Biochemist: The target is a head decoration protein from Actinomycetes, with this sequence: MTDIGVYETQFQSENLAWDLSSPGVPFTDGGTLDVSLFTQAQHFAKGYIPAGTVLGKKTSTGLLGPYLNTASDGRETAVGILRASVHVIQPNGTQKAKVGCALLKAFAVISVSKLPFTSATAAAGGYIDTAGQADLPTIFFAA

The starting antibody Fv, numbered sequentially along each chain, is: VH: QVQLVESGAEVKKPGSSVKVSCKASGGTFEKSIISWVRQAPGRGLEWMGRFLIYNDIPNYAQNFPGRVTITADKSTSTVYMELRSLTSDDTAVYYCARKQRGSMSEVWGQGTMVTVSS VL: AIRMTQSPSTLSASVGDRVTITCRASQTIDDYLAWYQQKPGKAPKLLIYDASYLMSGVPSRFSGSGSGTEFTLTISSLQPDDFATYYCQQYRNQKQYTFGQGTRLEIK

Computed backbone of the complex, before any changes:
Amino acid sequence: MTDIGVYETQFQSENLAWDLSSPGVPFTDGGTLDVSLFTQAQHFAKGYIPAGTVLGKKTSTGLLGPYLNTASDGRETAVGILRASVHVIQPNGTQKAKVGCALLKAFAVISVSKLPFTSATAAAGGYIDTAGQADLPTIFFAA
Amino acid sequence: QVQLVESGAEVKKPGSSVKVSCKASGGTFEKSIISWVRQAPGRGLEWMGRFLIYNDIPNYAQNFPGRVTITADKSTSTVYMELRSLTSDDTAVYYCARKQRGSMSEVWGQGTMVTVSS
Amino acid sequence: AIRMTQSPSTLSASVGDRVTITCRASQTIDDYLAWYQQKPGKAPKLLIYDASYLMSGVPSRFSGSGSGTEFTLTISSLQPDDFATYYCQQYRNQKQYTFGQGTRLEIK
């Protein structure tokens, strides 16, 4: 280990390369994911929904799912970005129905190119687009 | 305060086309999804398609293959539905309906009667 | 396309009756089901969305239930204003909405 300072900075990061924010500045909030709104193959193939997933809220339930601009259940409006990865597969191999989460809602700086999903990798949503950026006017999206 | 006003009734000959307008007022037009629904006299509702204003994306019902074009003019907050190759079976009231993104609120136009007769 | 089938096609009832209208989808639509009311010469009015959630201003005598492929609209005590045609609509497929054929609720 010949450059410990650089590597120590990396050890603090849980694949949060997309989060360019100053520590302690962003507004975060709690929420509940409805795992049935996500697609295992697209969103949690490894058993977890990754930090950086863009979230929308299903109006009827108030529960969070993947943001998708073409949705019609309320998830067409981005409400925040998943702050930390959330494991959704239980030890017995079954999928959780609902799970608590934290999301960034404001005053964050986000690298779009480093987010976990694109329209190509997750057609069912969870990626950011121009409409979703407009829904989050106090989050700054950098290339 | 959100309203939709459709263009007036039309009488058309078979083989022609009709273009119905739907002017929106109130709310944020760019965040709207506009649907077109028709109803023949004494018949049920038939979904024709929708237009996602922000994305500039139409989706068309499969039972109108190649016959429907939906467009929007953001400068006038107006959506247009054009139905081509009219037959008497297209005689109906044509409604536009608006859903705002992030809301289940839904507003309907008053309907436009289109009569296709020779 | 997802087919939506309503039953009955016509329902005759008296004021004060409890009425039930059913809607069946040809494949699962989860809870993405709306109920509309339409009176002659008027545009449809959205009553219920996501199978069971009442729109603002809809009387509490209206209720919806179901998920997957089977759905019901119930009016607990029928009022004169409730005589209309009722439609279900699926919006699970965002690119191809479909309506049921309608149920005409008539005064007996």
């Amino acid at each position: 280990m010949t450059d410990i300072g650089v590597y120590e900075t990396q050890f603090q990061s849980e694949n949060l390369a997309w989060d360019l924010s100053s520590p302690g500045v962003p507004f975060t909030d709690g929420g509940t994911l409805d795992v049935s709104l996500f697609t295992q193959a697209q969103h949690f193939a490894k058993g977890y929904i990754p930090a950086g997933t863009v979230l929308g809220k299903k109006t009827s339930t108030g529960l969070l799912g993947p943001y998708l601009n073409t949705a019609s259940d309320g998830r067409e409006t981005a409400v925040g970005i998943l702050r930390a990865s959330v494991h959704v597969i239980q030890p017995n191999g079954t999928q959780k129905a609902k799970v608590g989460c934290a999301l960034l809602k404001a005053f964050a700086v986000i690298s779009v190119s480093k987010l976990p999903f694109t329209s190509a990798t997750a057609a069912a949503g969870g990626y950011i687009d121009t409409a979703g950026q407009a829904d989050l006017p106090t989050i700054f999206f950098a290339a | 305060q959100v309203q939709l006003v459709e263009s007036g009734a039309e009488v058309k000959k078979p083989g022609s086309s009709v273009k119905v307008s739907c002017k929106a007022s109130g709310g944020t037009f760019e965040k709207s999804i506009i649907s077109w629904v028709r109803q023949a006299p004494g018949r049920g509702l038939e979904w024709m398609g929708r237009f996602l204003i922000y994305n500039d994306i139409p989706n068309y019902a499969q039972n109108f293959p190649g016959r429907v074009t939906i467009t929007a003019d953001k400068s006038t907050s107006t959506v247009y539905m054009e139905l081509r190759s009219l037959t008497s079976d297209d005689t109906a009231v044509y409604y536009c309906a608006r859903k705002q993104r992030g809301s289940m609120s839904e507003v309907w136009g008053q309907g436009t009667m289109v009569t296709v007769s020779s | 396309a997802i087919r939506m089938t309503q039953s009955p096609s016509t329902l005759s009832a008296s004021v004060g009756d409890r009425v039930t209208i059913t809607c069946r989808a040809s494949q699962t639509i989860d809870d993405y089901l709306a109920w509309y009311q339409q009176k002659p010469g008027k545009a449809p009015k959205l009553l219920i969305y996501d199978a069971s959630y009442l729109m603002s201003g809809v009387p509490s005598r209206f209720s919806g239930s179901g998920s997957g492929t089977e759905f019901t609209l119930t009016i607990s005590s029928l009022q004169p204003d409730d005589f209309a045609t009722y439609y279900c609509q699926q919006y699970r497929n965002q690119k191809q909405y479909t309506f049921g054929q309608g149920t005409r609720l008539e005064i007996k």

Structural biologist: All structures and binding changes here are computed predictions for each variant, not measurements.

Biochemist: VH Tyr54 in CDR-H2 packs on the target's Thr130 and Ala131 and hydrogen-bonds to the Thr130 backbone. VL Tyr32 in CDR-L1 lies against target Lys58 and Asp73, hydrogen-bonding to the aspartate. What does VH Y54G + VL Y32S do to affinity?

Structural biologist: It lowers predicted affinity sharply, and no reliable pose emerges. Losing two aromatic rings probably removes too much contact surface, though I can't separate their effects. The starting design remains the baseline.

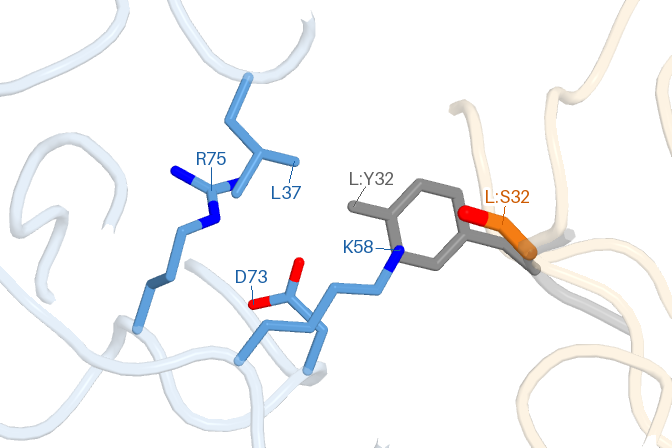
VL Y32S with target Leu37, Lys58, Asp73 and Arg75, showing the old side chain in gray, the new in orange and the target's residues in blue. Dashes in these pictures mark polar contacts in a single prediction; only those that persist from model to model count as bonds in the text.

Biochemist: VH Ile33 in CDR-H1 only grazes target Ala71. Is binding preserved in the VH I33T mutant?

Structural biologist: Preserved and improved, in the prediction, so this becomes the baseline. The smaller, more polar threonine makes no consistent contact with the target, leaving the gain unexplained.

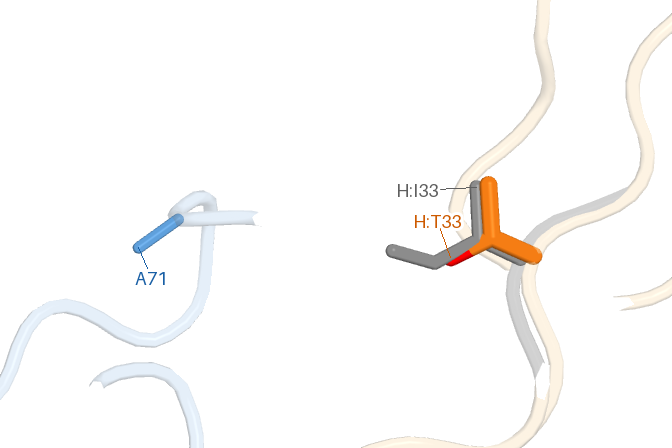
VH I33T with target Ala71.

Biochemist: VL Tyr32 now hydrogen-bonds to both Lys58 and Asp73 of the target, and VL Gln94 in CDR-L3 rests on target Ala71. Would you expect VL Y32L + Q94M to loosen the hold?

Structural biologist: Yes, the predicted hold loosens, and the baseline stays. Methionine spreads over target Leu68, Thr70 and Ala71, but leucine hardly reaches Lys58 or Asp73. The added packing may not repay the loss of tyrosine's ring and hydrogen bonds.

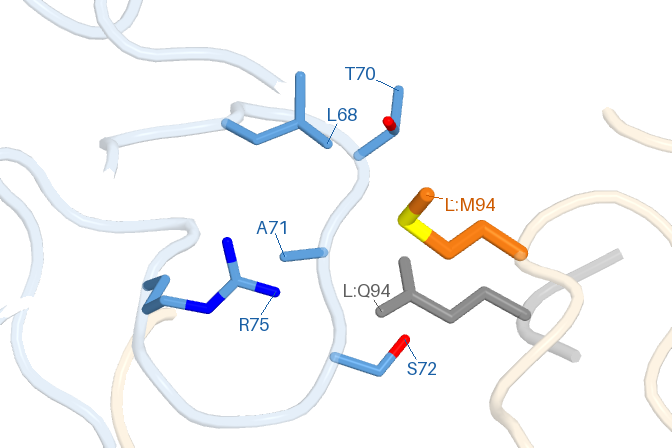
VL Q94M with target Leu68, Thr70, Ala71, Ser72 and Arg75.

Biochemist: VH Gly102 in CDR-H3 hydrogen-bonds through its backbone to target Glu76. Would VH G102P likely compromise the hold?

Structural biologist: Yes, severely by prediction, with no dependable pose, so it is dropped. Such a close backbone approach probably needs glycine's small size or flexibility. Proline also lacks an amide hydrogen to donate.

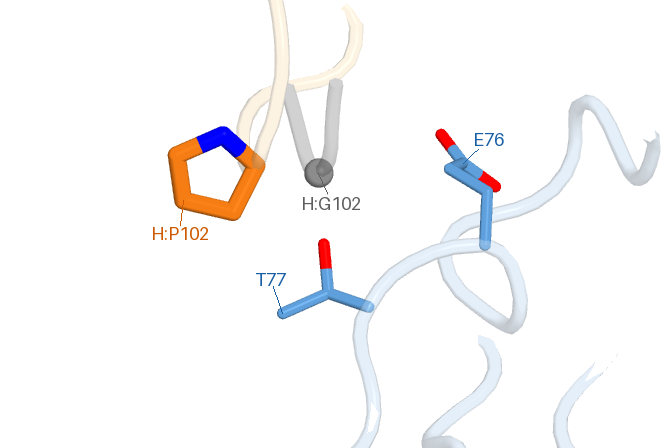
VH G102P with target Glu76 and Thr77.

Biochemist: VH Asn55 in CDR-H2 hydrogen-bonds to target Asn69. What does VH N55Y + G102R do, given that it also replaces the glycine bonded to target Glu76?

Structural biologist: Predicted affinity falls steeply, the pose is uncertain, and the baseline stands. Arginine might seem suited to a nearby glutamate, but there may be no room for it. The tyrosine could contribute too.

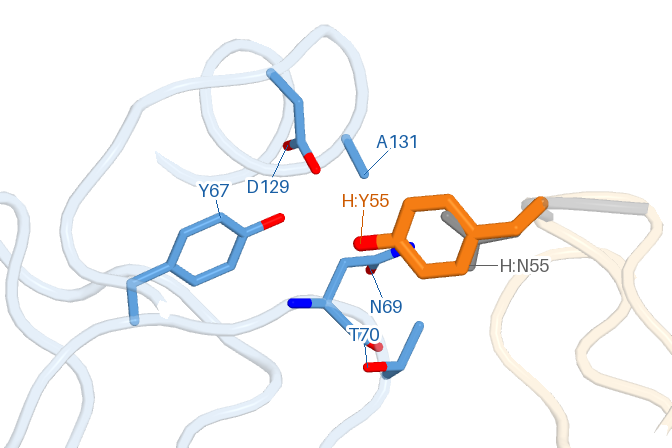
VH N55Y, laid onto the earlier design's pose, with target Tyr67, Asn69, Thr70, Asp129 and Ala131.

Biochemist: VL Tyr49, a framework residue, packs against target Ser60. Is binding preserved with VH G102I + VL Y49L, which changes both that ring and the glycine beside target Glu76?

Structural biologist: No, predicted binding is greatly reduced, without a trustworthy pose, and neither substitution is kept. A branched side chain plausibly crowds the backbone contact, although the leucine may share responsibility.

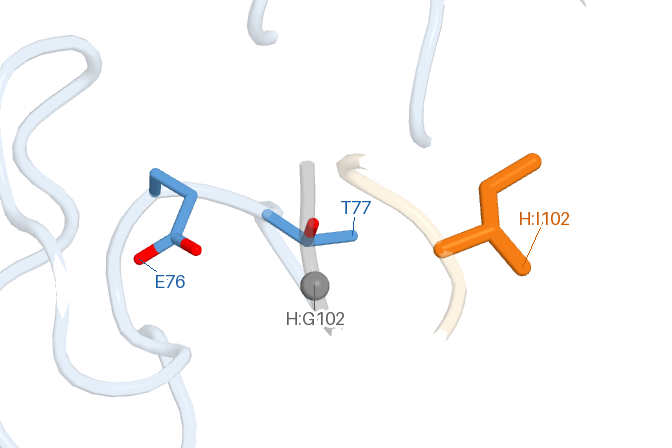
VH G102I with target Glu76 and Thr77.

Biochemist: VH Arg101 in CDR-H3 forms a salt bridge with target Asp135, packs on Glu76, and hydrogen-bonds to Asn69 and the Glu76 backbone. VL Gln94 sits on target Ala71. Should VH R101K + VL Q94D loosen the hold?

Structural biologist: No, it is predicted to tighten it, making a new baseline. Lysine gives up the Asn69 bond but keeps the Asp135 and Glu76 contacts and adds packing on target Thr77. The aspartate settles against target Thr70. A slimmer cation may fit this acidic patch better, but either substitution could account for the gain.

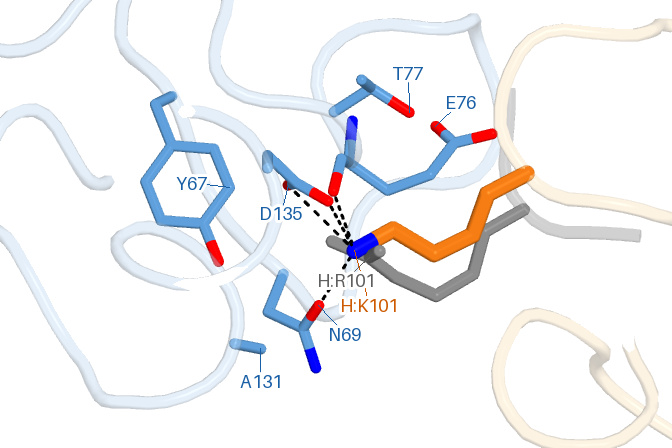
VH R101K with target Tyr67, Asn69, Glu76, Thr77, Ala131 and Asp135.

Biochemist: VH Leu52 in CDR-H2 packs on target Asn69 and Thr70, while VL Tyr32 packs on and hydrogen-bonds to target Asp73. Is VH L52Y + VL Y32R likely to compromise the hold?

Structural biologist: Yes, the computed loss is large, so the baseline is unchanged. The new tyrosine hydrogen-bonds to the Thr70 backbone, and arginine forms a salt bridge with Asp73. However, the arginine also comes near target Arg75, and that repulsion, along with the lost ring, may outweigh the new bonds.

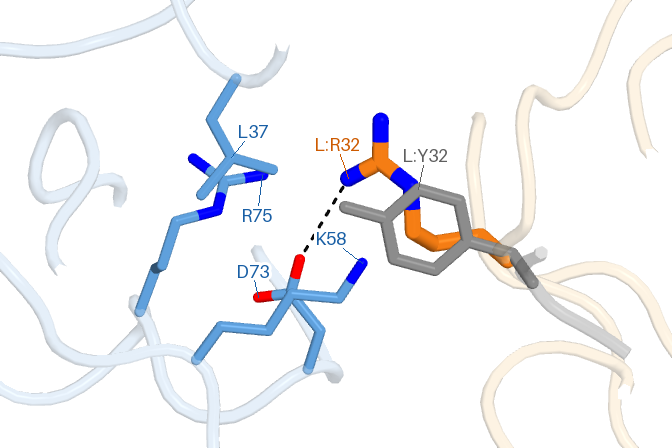
VL Y32R with target Leu37, Lys58, Asp73 and Arg75.

Biochemist: VH Lys31 in CDR-H1 has no stable target contact, and VL Tyr97 in CDR-L3 just brushes target Ser72. What does VH K31R + VL Y97H do to affinity?

Structural biologist: It raises predicted affinity, and both join the baseline. Arginine reaches target Asp135 for a salt bridge, while histidine still only brushes Ser72. Hydrogen bonds also appear from VH Arg50 to Ser72 and from the VH Gly102 backbone to target Thr59. The extra charge pair is a plausible cause, though it isn't tested alone.

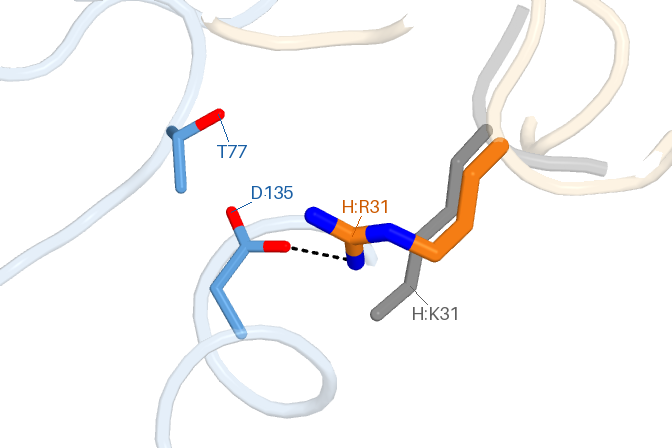
VH K31R with target Thr77 and Asp135.

Biochemist: Does binding survive VL Y49N, which replaces the ring resting on target Ser60?

Structural biologist: Predicted binding is reduced, so tyrosine stays. Asparagine makes no lasting target contact. VH Lys101 gains a hydrogen bond to target Asn69, but VH Arg50 and Gly102 lose theirs to target Ser72, Thr59 and Glu76. The ring may help seat the neighboring interface.

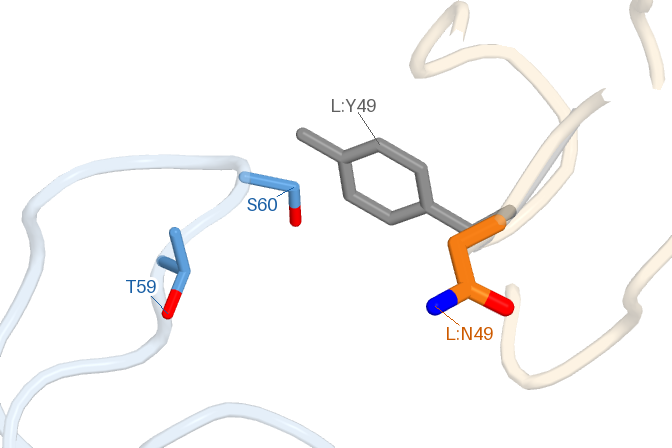
VL Y49N with target Thr59 and Ser60.

Biochemist: VL Asp94 now hydrogen-bonds to and packs on target Thr70, and VL Tyr32 lies across target Lys58 and Asp73. Would you expect VL Y32T + D94N to loosen the hold?

Structural biologist: Yes, greatly in the prediction, and neither is retained. Threonine loses touch with the target, asparagine keeps only the packing on Thr70, and VH Gly102 loses its backbone bonds. Threonine has a hydroxyl but is probably too short to stand in for tyrosine.

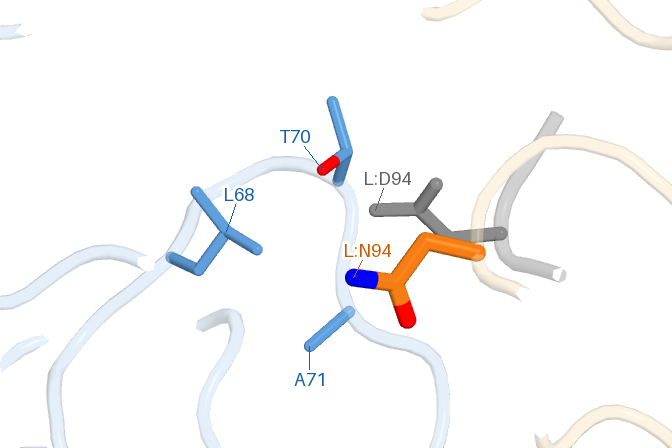
VL D94N with target Leu68, Thr70 and Ala71.

Biochemist: In this baseline VH Asn55 only skims target Asn69 and Ala131. Would VH N55W compromise the hold?

Structural biologist: Yes, the predicted hold is far weaker, so it is set aside. Tryptophan packs on Asn69, Ala131 and target Asp129, yet hydrogen bonds to target Ser72, Thr59 and Thr70 vanish elsewhere. Its bulk may push the partners out of alignment.

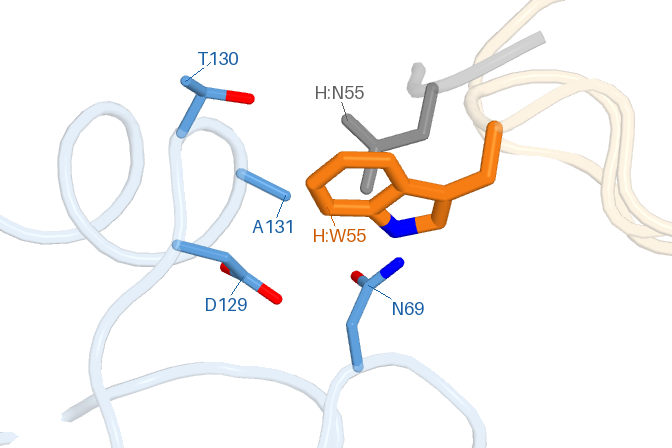
VH N55W with target Asn69, Asp129, Thr130 and Ala131.

Biochemist: VH Arg31 pairs with target Asp135, and VL Asp94 bonds to target Thr70. How does VH R31N + VL D94N affect affinity?

Structural biologist: It lowers predicted affinity, and the baseline holds. VL Asn94 still packs on Thr70 and hydrogen-bonds to its backbone, whereas VH Asn31 has no persistent contact. That points toward the lost salt bridge, without isolating it.

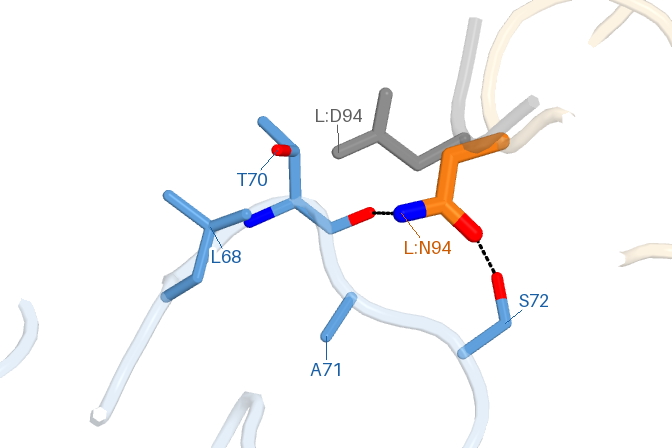
VL D94N with target Leu68, Thr70, Ala71 and Ser72.

Biochemist: VL Tyr49 covers target Ser60, and VL Tyr91 in CDR-L3 lightly touches target Ser72. Is binding preserved in the VL Y49T + Y91N mutant?

Structural biologist: No, predicted binding drops, so both tyrosines remain. Asparagine keeps the faint Ser72 contact, but threonine leaves Ser60, and hydrogen bonds to target Ser72, Thr59 and Thr70 disappear elsewhere. As with Y49N, a short side chain seems unable to replace the ring.

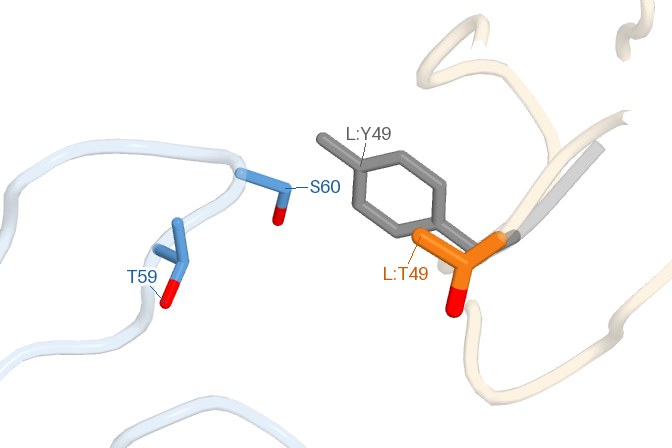
VL Y49T with target Thr59 and Ser60.

Biochemist: Would VL Y32E + D94Y loosen the hold, replacing the residues that hydrogen-bond to target Asp73 and Thr70?

Structural biologist: Yes, it is predicted to loosen drastically, with no credible pose, and we keep the baseline. Glutamate would remove the ring and put negative charge beside Asp73, and the new tyrosine might crowd Thr70.

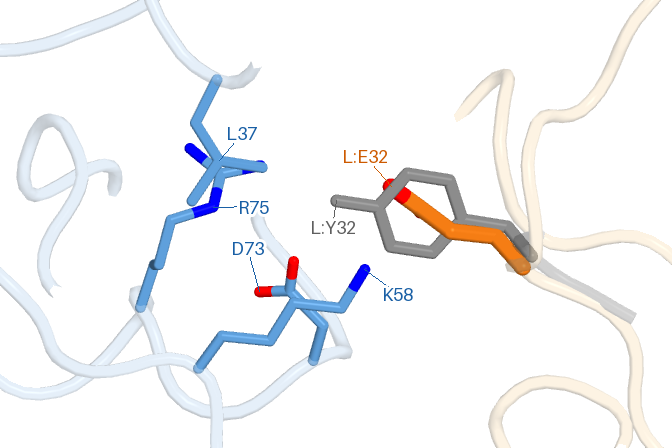
VL Y32E with target Leu37, Lys58, Asp73 and Arg75.

Biochemist: Is VH N55I likely to compromise the hold, given asparagine's glancing contact with target Asn69 and Ala131?

Structural biologist: Unlikely; the predicted hold tightens, and this becomes the baseline. Isoleucine packs against Asn69, probably filling the space without the disruption that tryptophan brings.

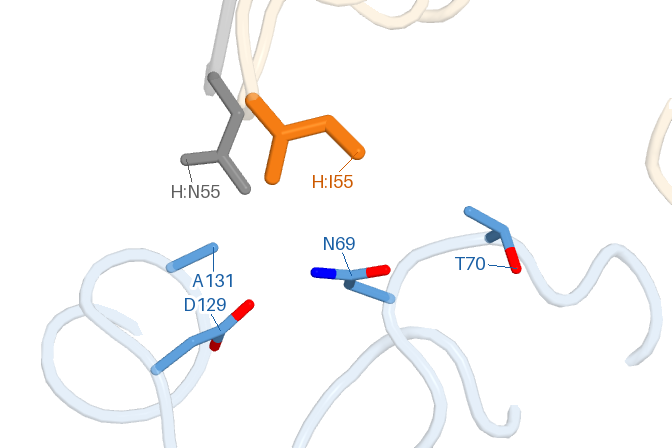
VH N55I with target Asn69, Thr70, Asp129 and Ala131.

Biochemist: Which design is best overall?

Structural biologist: That one, carrying VH K31R + I33T + N55I + R101K and VL Q94D + Y97H. Its interface is modelled with confidence, and its predicted binding is far better than the starting design's. The sequence is: VH: QVQLVESGAEVKKPGSSVKVSCKASGGTFERSTISWVRQAPGRGLEWMGRFLIYIDIPNYAQNFPGRVTITADKSTSTVYMELRSLTSDDTAVYYCARKQKGSMSEVWGQGTMVTVSS VL: AIRMTQSPSTLSASVGDRVTITCRASQTIDDYLAWYQQKPGKAPKLLIYDASYLMSGVPSRFSGSGSGTEFTLTISSLQPDDFATYYCQQYRNDKQHTFGQGTRLEIK

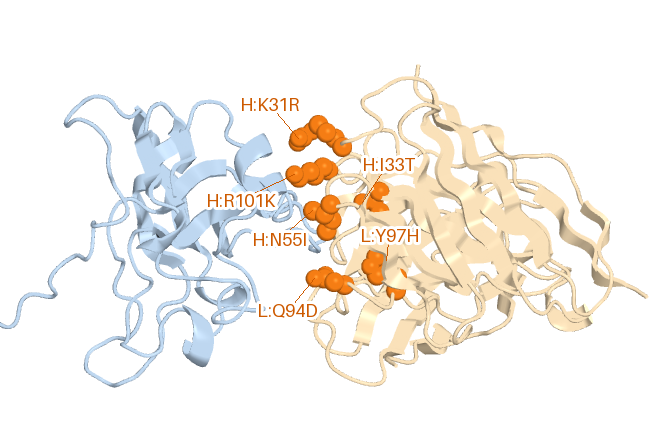
The whole final complex, with the target pale blue, the binder pale orange and side chains that differ from the start as orange spheres.

Biochemist: What does this target want from a binder?

Structural biologist: The predictions favor positive charge at VH 31 and 101, with arginine and lysine meeting the target's helical Asp135. They favor glycine at VH 102, whose backbone bonds to target Thr59 and Glu76, and a medium-sized hydrophobic residue at VH 55, packing beside VH Tyr54 on target Asn69. The target's Thr70 and Ser72, in a loop, take hydrogen bonds from VH Arg50, VH Lys99 and VL Asp94.

They also favor tyrosine at VL 32, across target Lys58 and Asp73, with VL Asp31 pairing with the lysine. Every mutant replacing that tyrosine fares worse, though each carries a second substitution. Target Ser60 is best served by keeping VL Tyr49, alongside VL Asp50 and Tyr53.

The predictions argue against any side chain at VH 102, large aromatics at VH 55, and trading the tyrosines at VL 32 or 49 for smaller or charged residues. An added contact seems to help only when the surrounding hydrogen bonds survive.